# Fitting a minibinder to a DUF1795 domain-containing protein

The surface our binder covers is built mostly from β-strands, and mixes hydrophobic side chains with charged and polar ones. It belongs to a DUF1795 domain-containing protein from Yersiniaceae.

The target sequence: MALPIYLWLKNVLSGMDRERINIKRKRVMRGGVINFYERRSLFKREIIMLCTLLFAGVVSAAGPDCSDINRWPTQITANHLPDFGIKSESIIFEKTKTDLLVSGEITKKEAEGLIKREVERSRQLGLSNDPHLFDDIFLSQPIYKQIYRIQFTNNNNQLFRFITTTLASDEECSVSTEAIARIDDELLWPL

The starting binder, 63 residues long: MKIINKYKEGKNVIFLLEEEDADDKIIYEVIKIYIEEFGKVDYLGKFKKLEDAEKFVKEYLKQ

Co-folded model of the target and the binder:
């Protein structure tokens, strides 16, 4: 069983997070120089300023959106399909659908509880007894509890649905995998 | 998948979802997620009509 924190460390060391590619927000004000393109953008500037004012009171969205099927929530769920009696080779992965349902920052108290859990797990695995080993992961950055709905399709057009709970940071989708639950597909008609 | 509505029930959330079934038919699912309990999910119902799913949720929330 791969350790969630080990996977997080591996991802950090690789330095690969495409959502960290610089999103340029470029506002260039050039006094005395107006070209043909900037004249057309005057209408866009007025619309942008109006939209900015409308969003002035909006609370920032919590956490990353890790719903791309190549991101951790889908990948880790797919890796566990055999545990649910589903043949991984029968899955047409390109048909997979993943949706973010819940994302919220955990409290400091929750983070401290997670640190204690991970320290105890590390001790039980013979890896480390350091009680501060996970402090940087859980206390130096926001951590988000995220819940995804994931649907796989096999080559017989059967659907398999899951609720997957993860912990993520702004940098990583894979801080932890907390639960993978299969949704029953039985039809329950209203009375 | 489309989230039609979500409803708060105490510390839990109920989702009303629009899905395309295996036969390309539109269905509506109602699921309850226990936010404070990792991995606990209740599948409350599956409906052919949106209005039936909405009526179900209304009656469920009156309890």
């Amino acid at each position: 069983m791969a350790l969630p924190i080990y996977l997080w460390l591996k991802n950090v060391l690789s330095g690969m997070d495409r959502e960290r590619i610089n999103i340029k927000r470029k506002r260039v004000m050039r006094g005395g120089v107006i070209n043909f393109y900037e004249r057309r953008s005057l209408f866009k500037r007025e619309i942008i300023m109006l939209c900015t004012l409308l969003f002035a009171g909006v609370v920032s969205a919590a956490g990353p959106d890790c719903s791309d099927i190549n991101r951790w929530p889908t990948q880790i769920t797919a890796n566990h399909l055999p545990d649910f009696g589903i043949k991984s080779e029968s899955i047409i992965f390109e048909k997979t659908k993943t949706d973010l349902l819940v994302s919220g920052e955990i409290t400091k108290k929750e983070a401290e509880g997670l640190i204690k859990r991970e320290v105890e797990r590390s001790r039980q695995l013979g890896l480390s007894n350091d009680p501060h080993l996970f402090d940087d992961i859980f206390l130096s950055q926001p951590i988000y509890k995220q819940i995804y709905r994931i649907q796989f399709t096999n080559n017989n057009n059967q659907l398999f649905r899951f609720i997957t709970t993860t912990l993520a940071s702004d940098e990583e989708c894979s801080v932890s995998t907390e639960a993978i639950a299969r949704i029953d597909d039985e039809l329950l008609w209203p009375l | 998948m489309k989230i039609i509505n979500k409803y708060k029930e105490g510390k839990n959330v109920i989702f009303l979802l629009e899905e395309e079934d295996a036969d390309d038919k539109i269905i509506y699912e109602v699921i309850k997620i226990y936010i404070e309990e990792f991995g606990k999910v209740d599948y409350l119902g599956k409906f052919k009509k949106l209005e039936d799913a909405e009526k179900f949720v209304k009656e469920y929330l009156k309890q």

Every structure and binding outcome here is a computed prediction, not a measurement. Each candidate is made from, and compared with, the best design so far, which we call the parent sequence. All edits are in the binder.

## 1. I35W + Y43A

Can you tell me whether I35W + Y43A binds less or more avidly than the starting design? More avidly, the prediction says.

The starting binder has no reliable placement on the target. Now loop residue W35 lies against target C51, V102, K145 and I147, and makes a backbone hydrogen bond to K145. A43, on strand 4, only grazes target I183 and L188. The broad indole ring plausibly supplies an anchor, though removing the tyrosine may also help. Both edits carry forward.

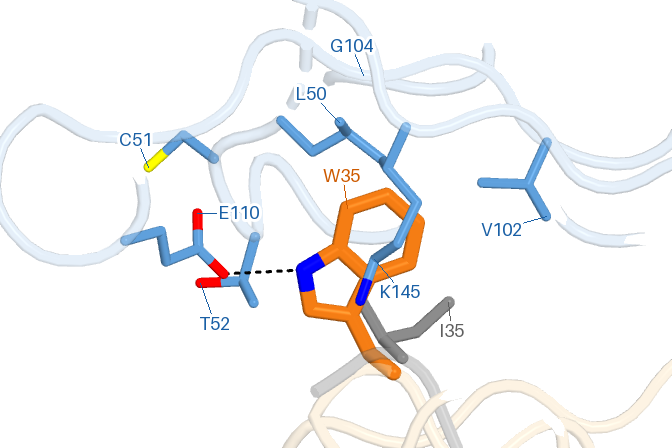
I35W near target C51, V102 and K145, with the old binder laid onto the new pose, the old side chain gray, the new orange and target residues blue. Only one of the repeated predictions is pictured each time, with dashes for its possible hydrogen bonds; the discussion ignores those that don't recur across predictions.

## 2. L44M + F56I

How does L44M + F56I alter the way the binder recognises the target? Predicted recognition is about the same.

On strand 4, L44 brushes target L188, while M44, in a shifted pose, brushes target G31. Helix position 56 makes no lasting target contact either way. These hydrophobic swaps seem too peripheral to matter, even though binder E19 stops packing against target R149. The parent sequence stays.

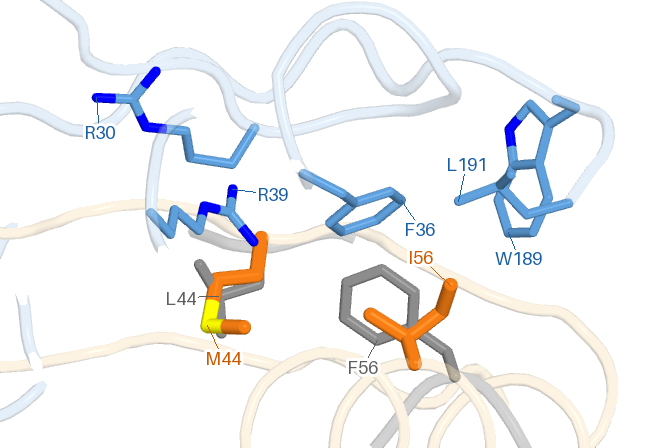
L44M + F56I, with target R30, F36, R39, W189 and L191.

## 3. L17I + D21R + I33W

If L17I + D21R + I33W went into the binder, would the complex be more or less stable? Far less stable, as modelled.

In the parent's strand 2, L17 skims target L101 and R149, and D21 skims target L159 and R161. I33, on strand 3, rests on target I147. The candidate has no dependable pose and is dropped. Arginine may be repelled by target R161, or tryptophan may crowd the strands.

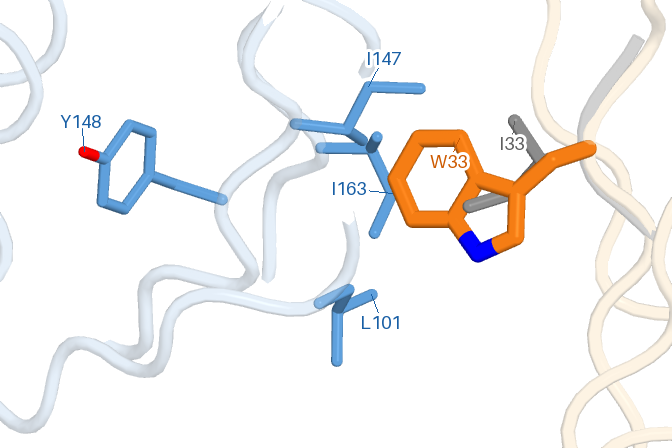
I33W laid onto the parent's pose, with target L101, I147, Y148 and I163.

## 4. K8Y + L17K

Does K8Y + L17K lose affinity for the target? Yes, predicted affinity falls sharply.

K8, on strand 1, lies against target F55 in the parent, but this candidate cannot be placed with confidence. Lysine at 17 would bring a positive charge near the target's hydrophobic L101 and positive R149. That is a plausible penalty, although we cannot separate it from K8Y. Neither edit is kept.

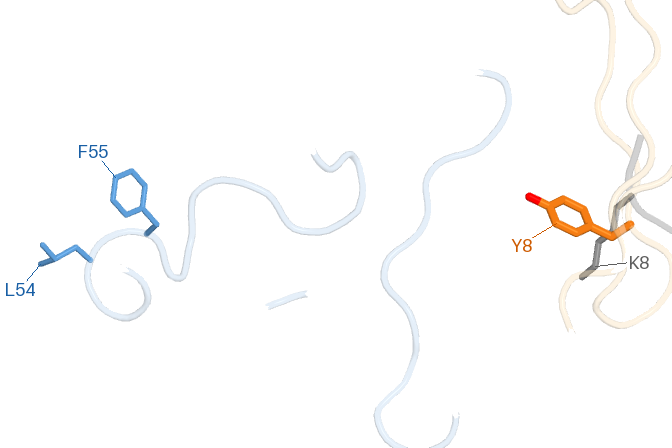
K8Y beside target L54 and F55.

## 5. M1Y + E19R

Suppose I claim that M1Y + E19R binds better than the parent sequence. Do you agree? The prediction disagrees: it binds far worse.

The parent's M1 sits against target D99 and R149, while E19, on strand 2, forms salt bridges with target R149 and R161. Reversing that charge probably turns attraction into repulsion, and the bulkier tyrosine may add trouble. No convincing pose remains, so we keep the parent.

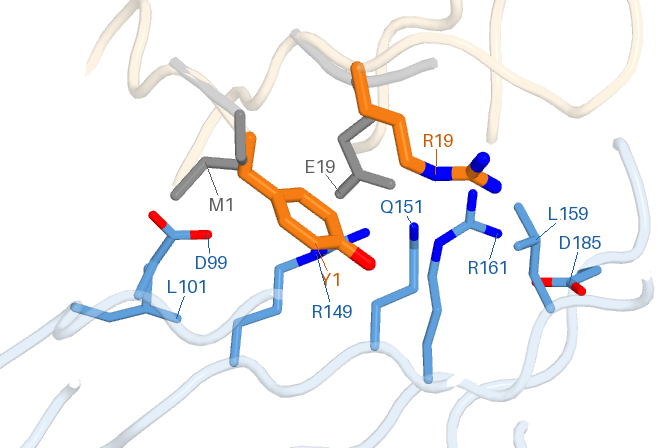
M1Y + E19R laid onto the parent's pose, with target D99, R149 and R161.

## 6. E19Q + E20D + D42Y

Is E19Q + E20D + D42Y neutral as far as binding goes? No, it is predicted to be highly detrimental.

Glutamine keeps roughly the shape of E19 but lacks the charge for its salt bridges. E20 hydrogen-bonds to target R161 through the backbone, which aspartate could in principle preserve, and D42, on strand 4, has no regular target partner. Lost charge at 19 is thus a likely suspect, but the candidate's pose is too uncertain to check. We discard it.

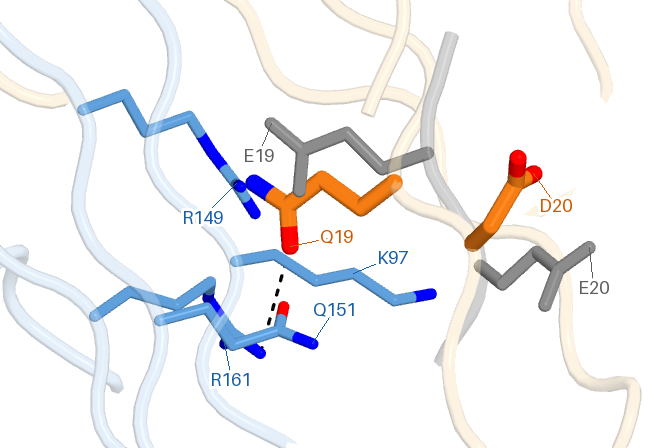
E19Q + E20D, with target K97, R149, Q151 and R161.

## 7. E9D

Would you say E9D binds less or more avidly than the parent sequence? About equally avidly, by prediction.

This strand 1 edit shortens the side chain and keeps its charge. The pose shifts, but neither acid holds a contact with the target, which fits the neutral result. The parent stands.

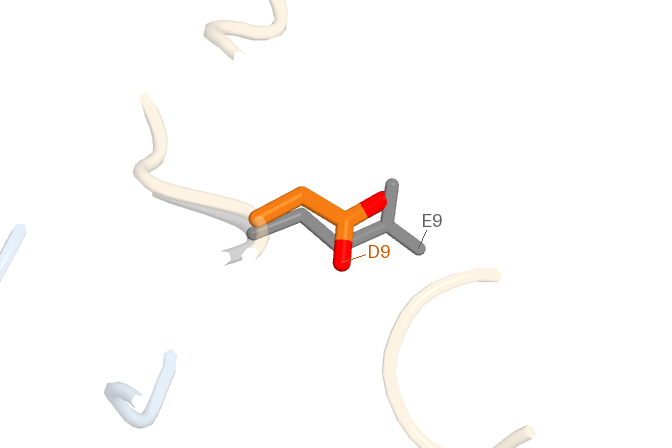
E9D, with no target residue close enough to draw.

## 8. M1Q + G45F

What does M1Q + G45F do to recognition of the target? Modelled recognition worsens.

M1 offers target D99 and R149 a flexible, nonpolar chain to lean on, and glutamine makes it polar. G45, on strand 4, only just reaches target L188, and a phenyl ring there may need room that the fold or interface lacks. Without a trustworthy pose, either explanation remains open. Both edits are dropped.

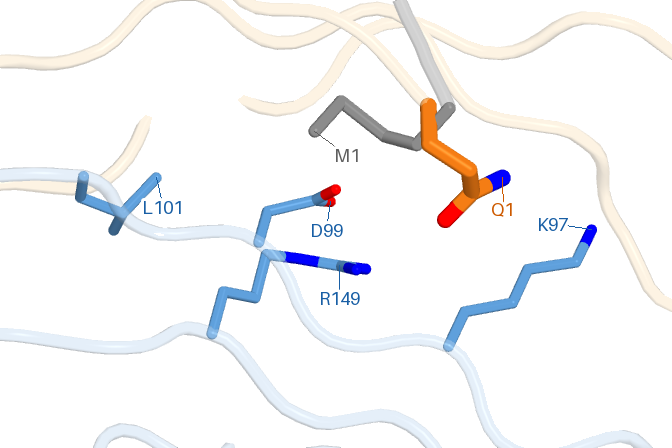
M1Q among target K97, D99, L101 and R149.

## 9. K8I + V41Q

With K8I + V41Q in the binder, would the complex be more or less stable? Less stable, according to the prediction.

The parent sets K8 against target F55, and V41, on strand 4, against target I163. A polar amide probably suits that isoleucine less well than valine does, though the shorter, branched residue at 8 could also contribute. The candidate's placement is uncertain, and the parent remains.

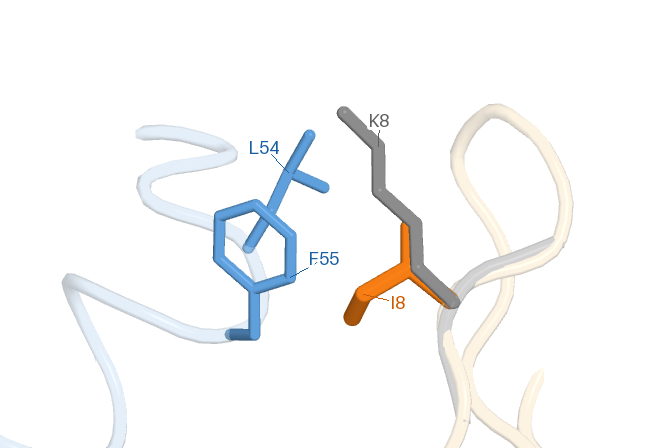
K8I laid onto the parent's pose, beside target L54 and F55.

## 10. E20W

Does E20W cost the binder affinity? Yes, predicted affinity is lost.

E20, on strand 2, meets target R161 through a backbone hydrogen bond, so you might think its side chain is free to vary. Yet tryptophan leaves no well-defined pose. The contacts do not explain this; lost negative charge and added bulk are both possibilities. Glutamate stays.

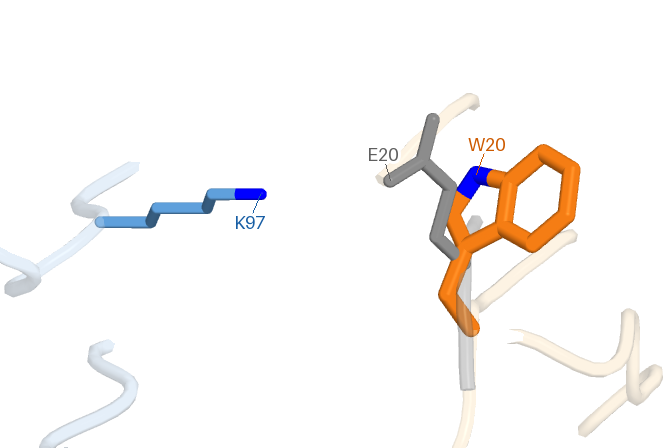
E20W near target K97.

## 11. W35V + F56Y

Here is a claim: W35V + F56Y binds better than the parent sequence. Agree or disagree? Disagree; it is predicted to bind worse.

Valine can hardly span the patch that W35 covers across target C51, V102, K145 and I147, and the binder no longer settles into a clear position. Since F56 has no sustained target contact, the missing indole is the likelier cause, although an effect on the helix is possible. We retain the parent.

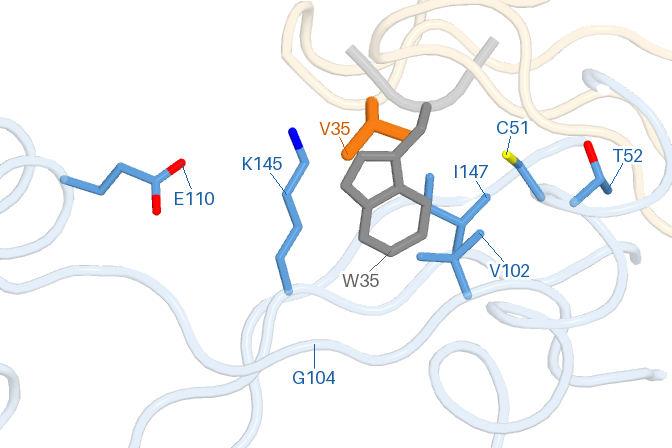
W35V, with target C51, V102, K145 and I147.

## 12. I27F

Is I27F a neutral change for binding? No, its predicted benefit is large.

I27, on strand 3, has no steady partner on the target, whereas F27 reaches target R161 and W189. An aromatic face can pair favorably with both an arginine's guanidinium group and a tryptophan's ring, which may explain the gain. As the pose shifts, binder E19 stops packing against target R149 but keeps its salt bridges. This single edit earns the credit and joins the parent sequence.

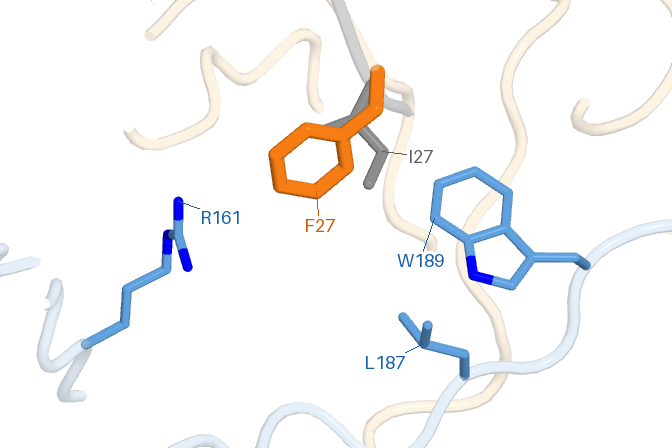
I27F, with target R161, L187 and W189.

## 13. E9D + F15L + V41P

May I ask whether E9D + F15L + V41P binds less or more avidly than our new parent? More avidly, as computed.

P41 keeps valine's contact with target I163 and adds target A181 and I183, a hydrophobic patch that plausibly suits its compact ring. L15, on strand 2, meets target L101 and V102 as phenylalanine does, and D9 stays out of contact.

The binder also shifts. M1 gains target L101, K6 hydrogen-bonds to that leucine's backbone, and W35 reaches target G104. Meanwhile I31 leaves target I163, and F38 loses its backbone hydrogen bond to target N35 and its packing against target K145. Proline is a tempting explanation, but it is not tested alone. All three edits carry forward.

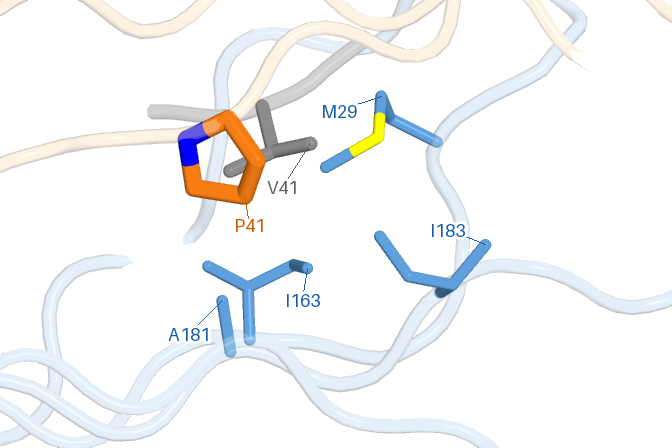
V41P, with target M29, I163, A181 and I183.

## 14. G39K + K62S

How does recognition change with G39K + K62S? It is predicted to worsen greatly.

G39, on strand 4, lightly touches target I147, I163 and T165. K39 makes no lasting target contact, nor does either residue at helix position 62. In the shifted pose, M1 loses target L101, L15 loses target V102, and F38 loses its backbone hydrogen bond to target T165. Glycine may allow a close approach that lysine prevents. The parent stays.

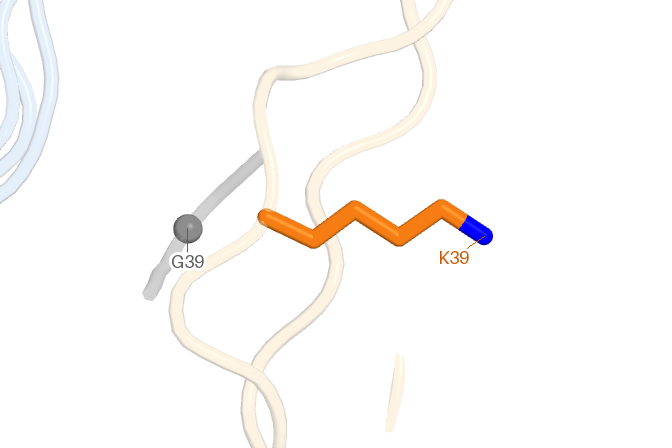
G39K, with the old binder laid onto the new pose and no target residue near enough to draw.

## 15. M1K + A22S

Would M1K + A22S make the complex more or less stable? Much less stable, the prediction says.

K1 still touches target D99 and R149, but trades target L101 for K97 and puts its positive charge close to R149. In a binder loop, S22 keeps alanine's contact with target L159 but loses the backbone hydrogen bond to target N157. With the pose shifted, E19 regains packing against target R149, yet target R161 loses both its salt bridge to E19 and its hydrogen bond to E20. Repulsion, an altered loop, or both may be responsible. Neither edit survives.

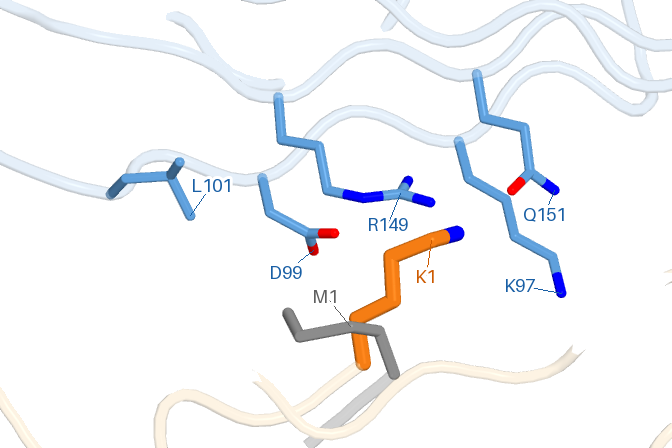
M1K among target K97, D99, L101 and R149.

## 16. I3M + E19N + A22N

Does I3M + E19N + A22N lose affinity? Yes, the computed loss is large.

Each edit alters an interface residue: I3, on strand 1, rests on target L101; E19 pairs with target R149 and R161; and A22 meets target N157 and L159. Neutral N19 cannot form salt bridges, echoing E19Q, but with no credible pose we cannot apportion the blame. The parent is retained.

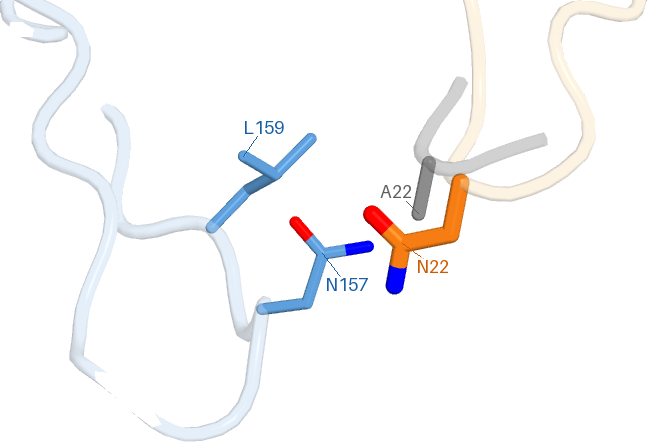
A22N beside target N157 and L159.

## 17. L17H + G39Y

If I say L17H + G39Y binds better than the parent sequence, do you agree? You should disagree; its predicted binding is far worse.

Histidine adds polarity where L17 grazes target L101, and tyrosine puts a large ring where G39 approaches target I147, I163 and T165. The candidate has no reliable docking position and is set aside. Crowding at 39 would fit G39K too, but neither edit is isolated.

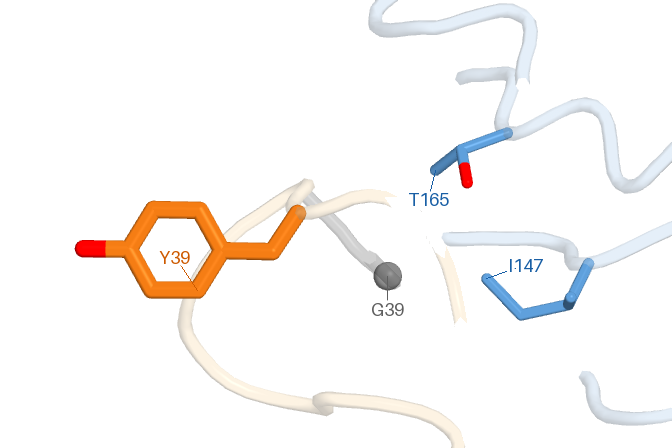
G39Y laid onto the parent's pose, with target I147 and T165.

## 18. L15V + F38N

Is L15V + F38N neutral for binding? No, it is predicted to be beneficial.

Where L15 presses on target L101 and V102, V15 merely brushes L101. Loop residue N38 keeps phenylalanine's backbone hydrogen bond to target T165 and its packing against target E178. The pose shifts, and M1 loses target L101. These contacts do not explain the gain, though an amide may suit a charged neighbour better than a phenyl ring does. Both edits are kept.

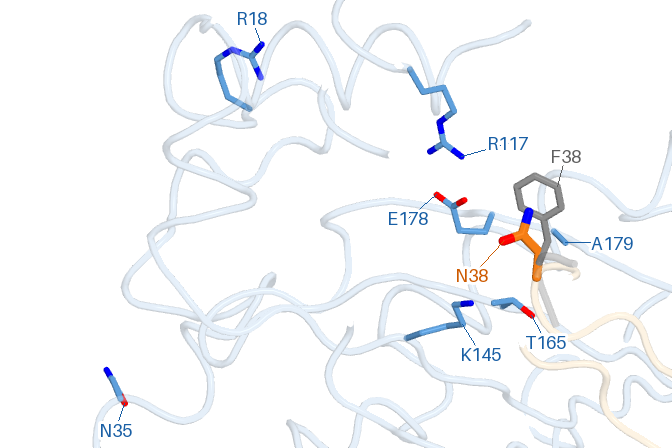
F38N, with target K145, T165, E178 and A179.

## What does this target want from a binder?

Candidate 18 is the best design overall. It carries E9D + F15V + I27F + I35W + F38N + V41P + Y43A, has a confidently modelled interface, and is predicted to bind far better than the start.

Its sequence: MKIINKYKDGKNVIVLLEEEDADDKIFYEVIKIYWEENGKPDALGKFKKLEDAEKFVKEYLKQ

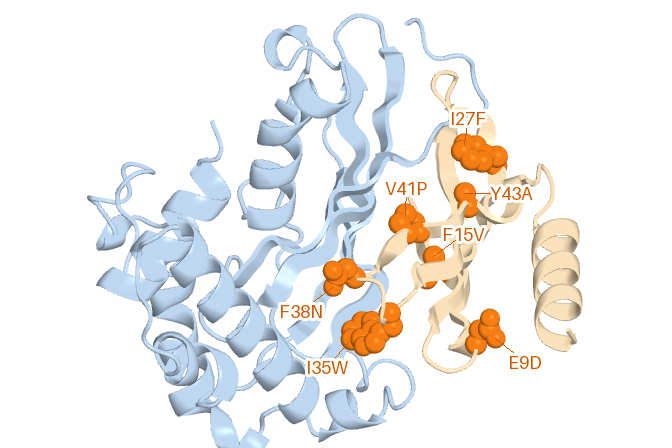
The final complex, with the target pale blue, the binder pale orange and side chains that differ from the start as orange spheres.

The predictions favor aromatic anchors: F27 against target R161, the clearest individual gain, and W35 across target V102, G104, K145 and I147. They favor nonpolar side chains along the target's strands, with binder I3 on L101, V13 on V102, I33 on I147, and P41 on I163 and A181.

They also favor complementary charge. Binder E19 bridges target R149 and R161, and K46, never edited, pairs with target D185, while uncharged M1 lies against target D99 and R149. Hydrogen bonds involving the backbone link binder K6, E20, A22, W35 and N38 to target L101, R161, N157, K145 and T165, respectively.

What should we avoid? Mostly on the evidence of combined edits, the predictions argue against positive charge near target R149 and R161, and, in the binder, against removing the acid at 19, putting tryptophan at 20, shrinking W35, or replacing L17 or G39.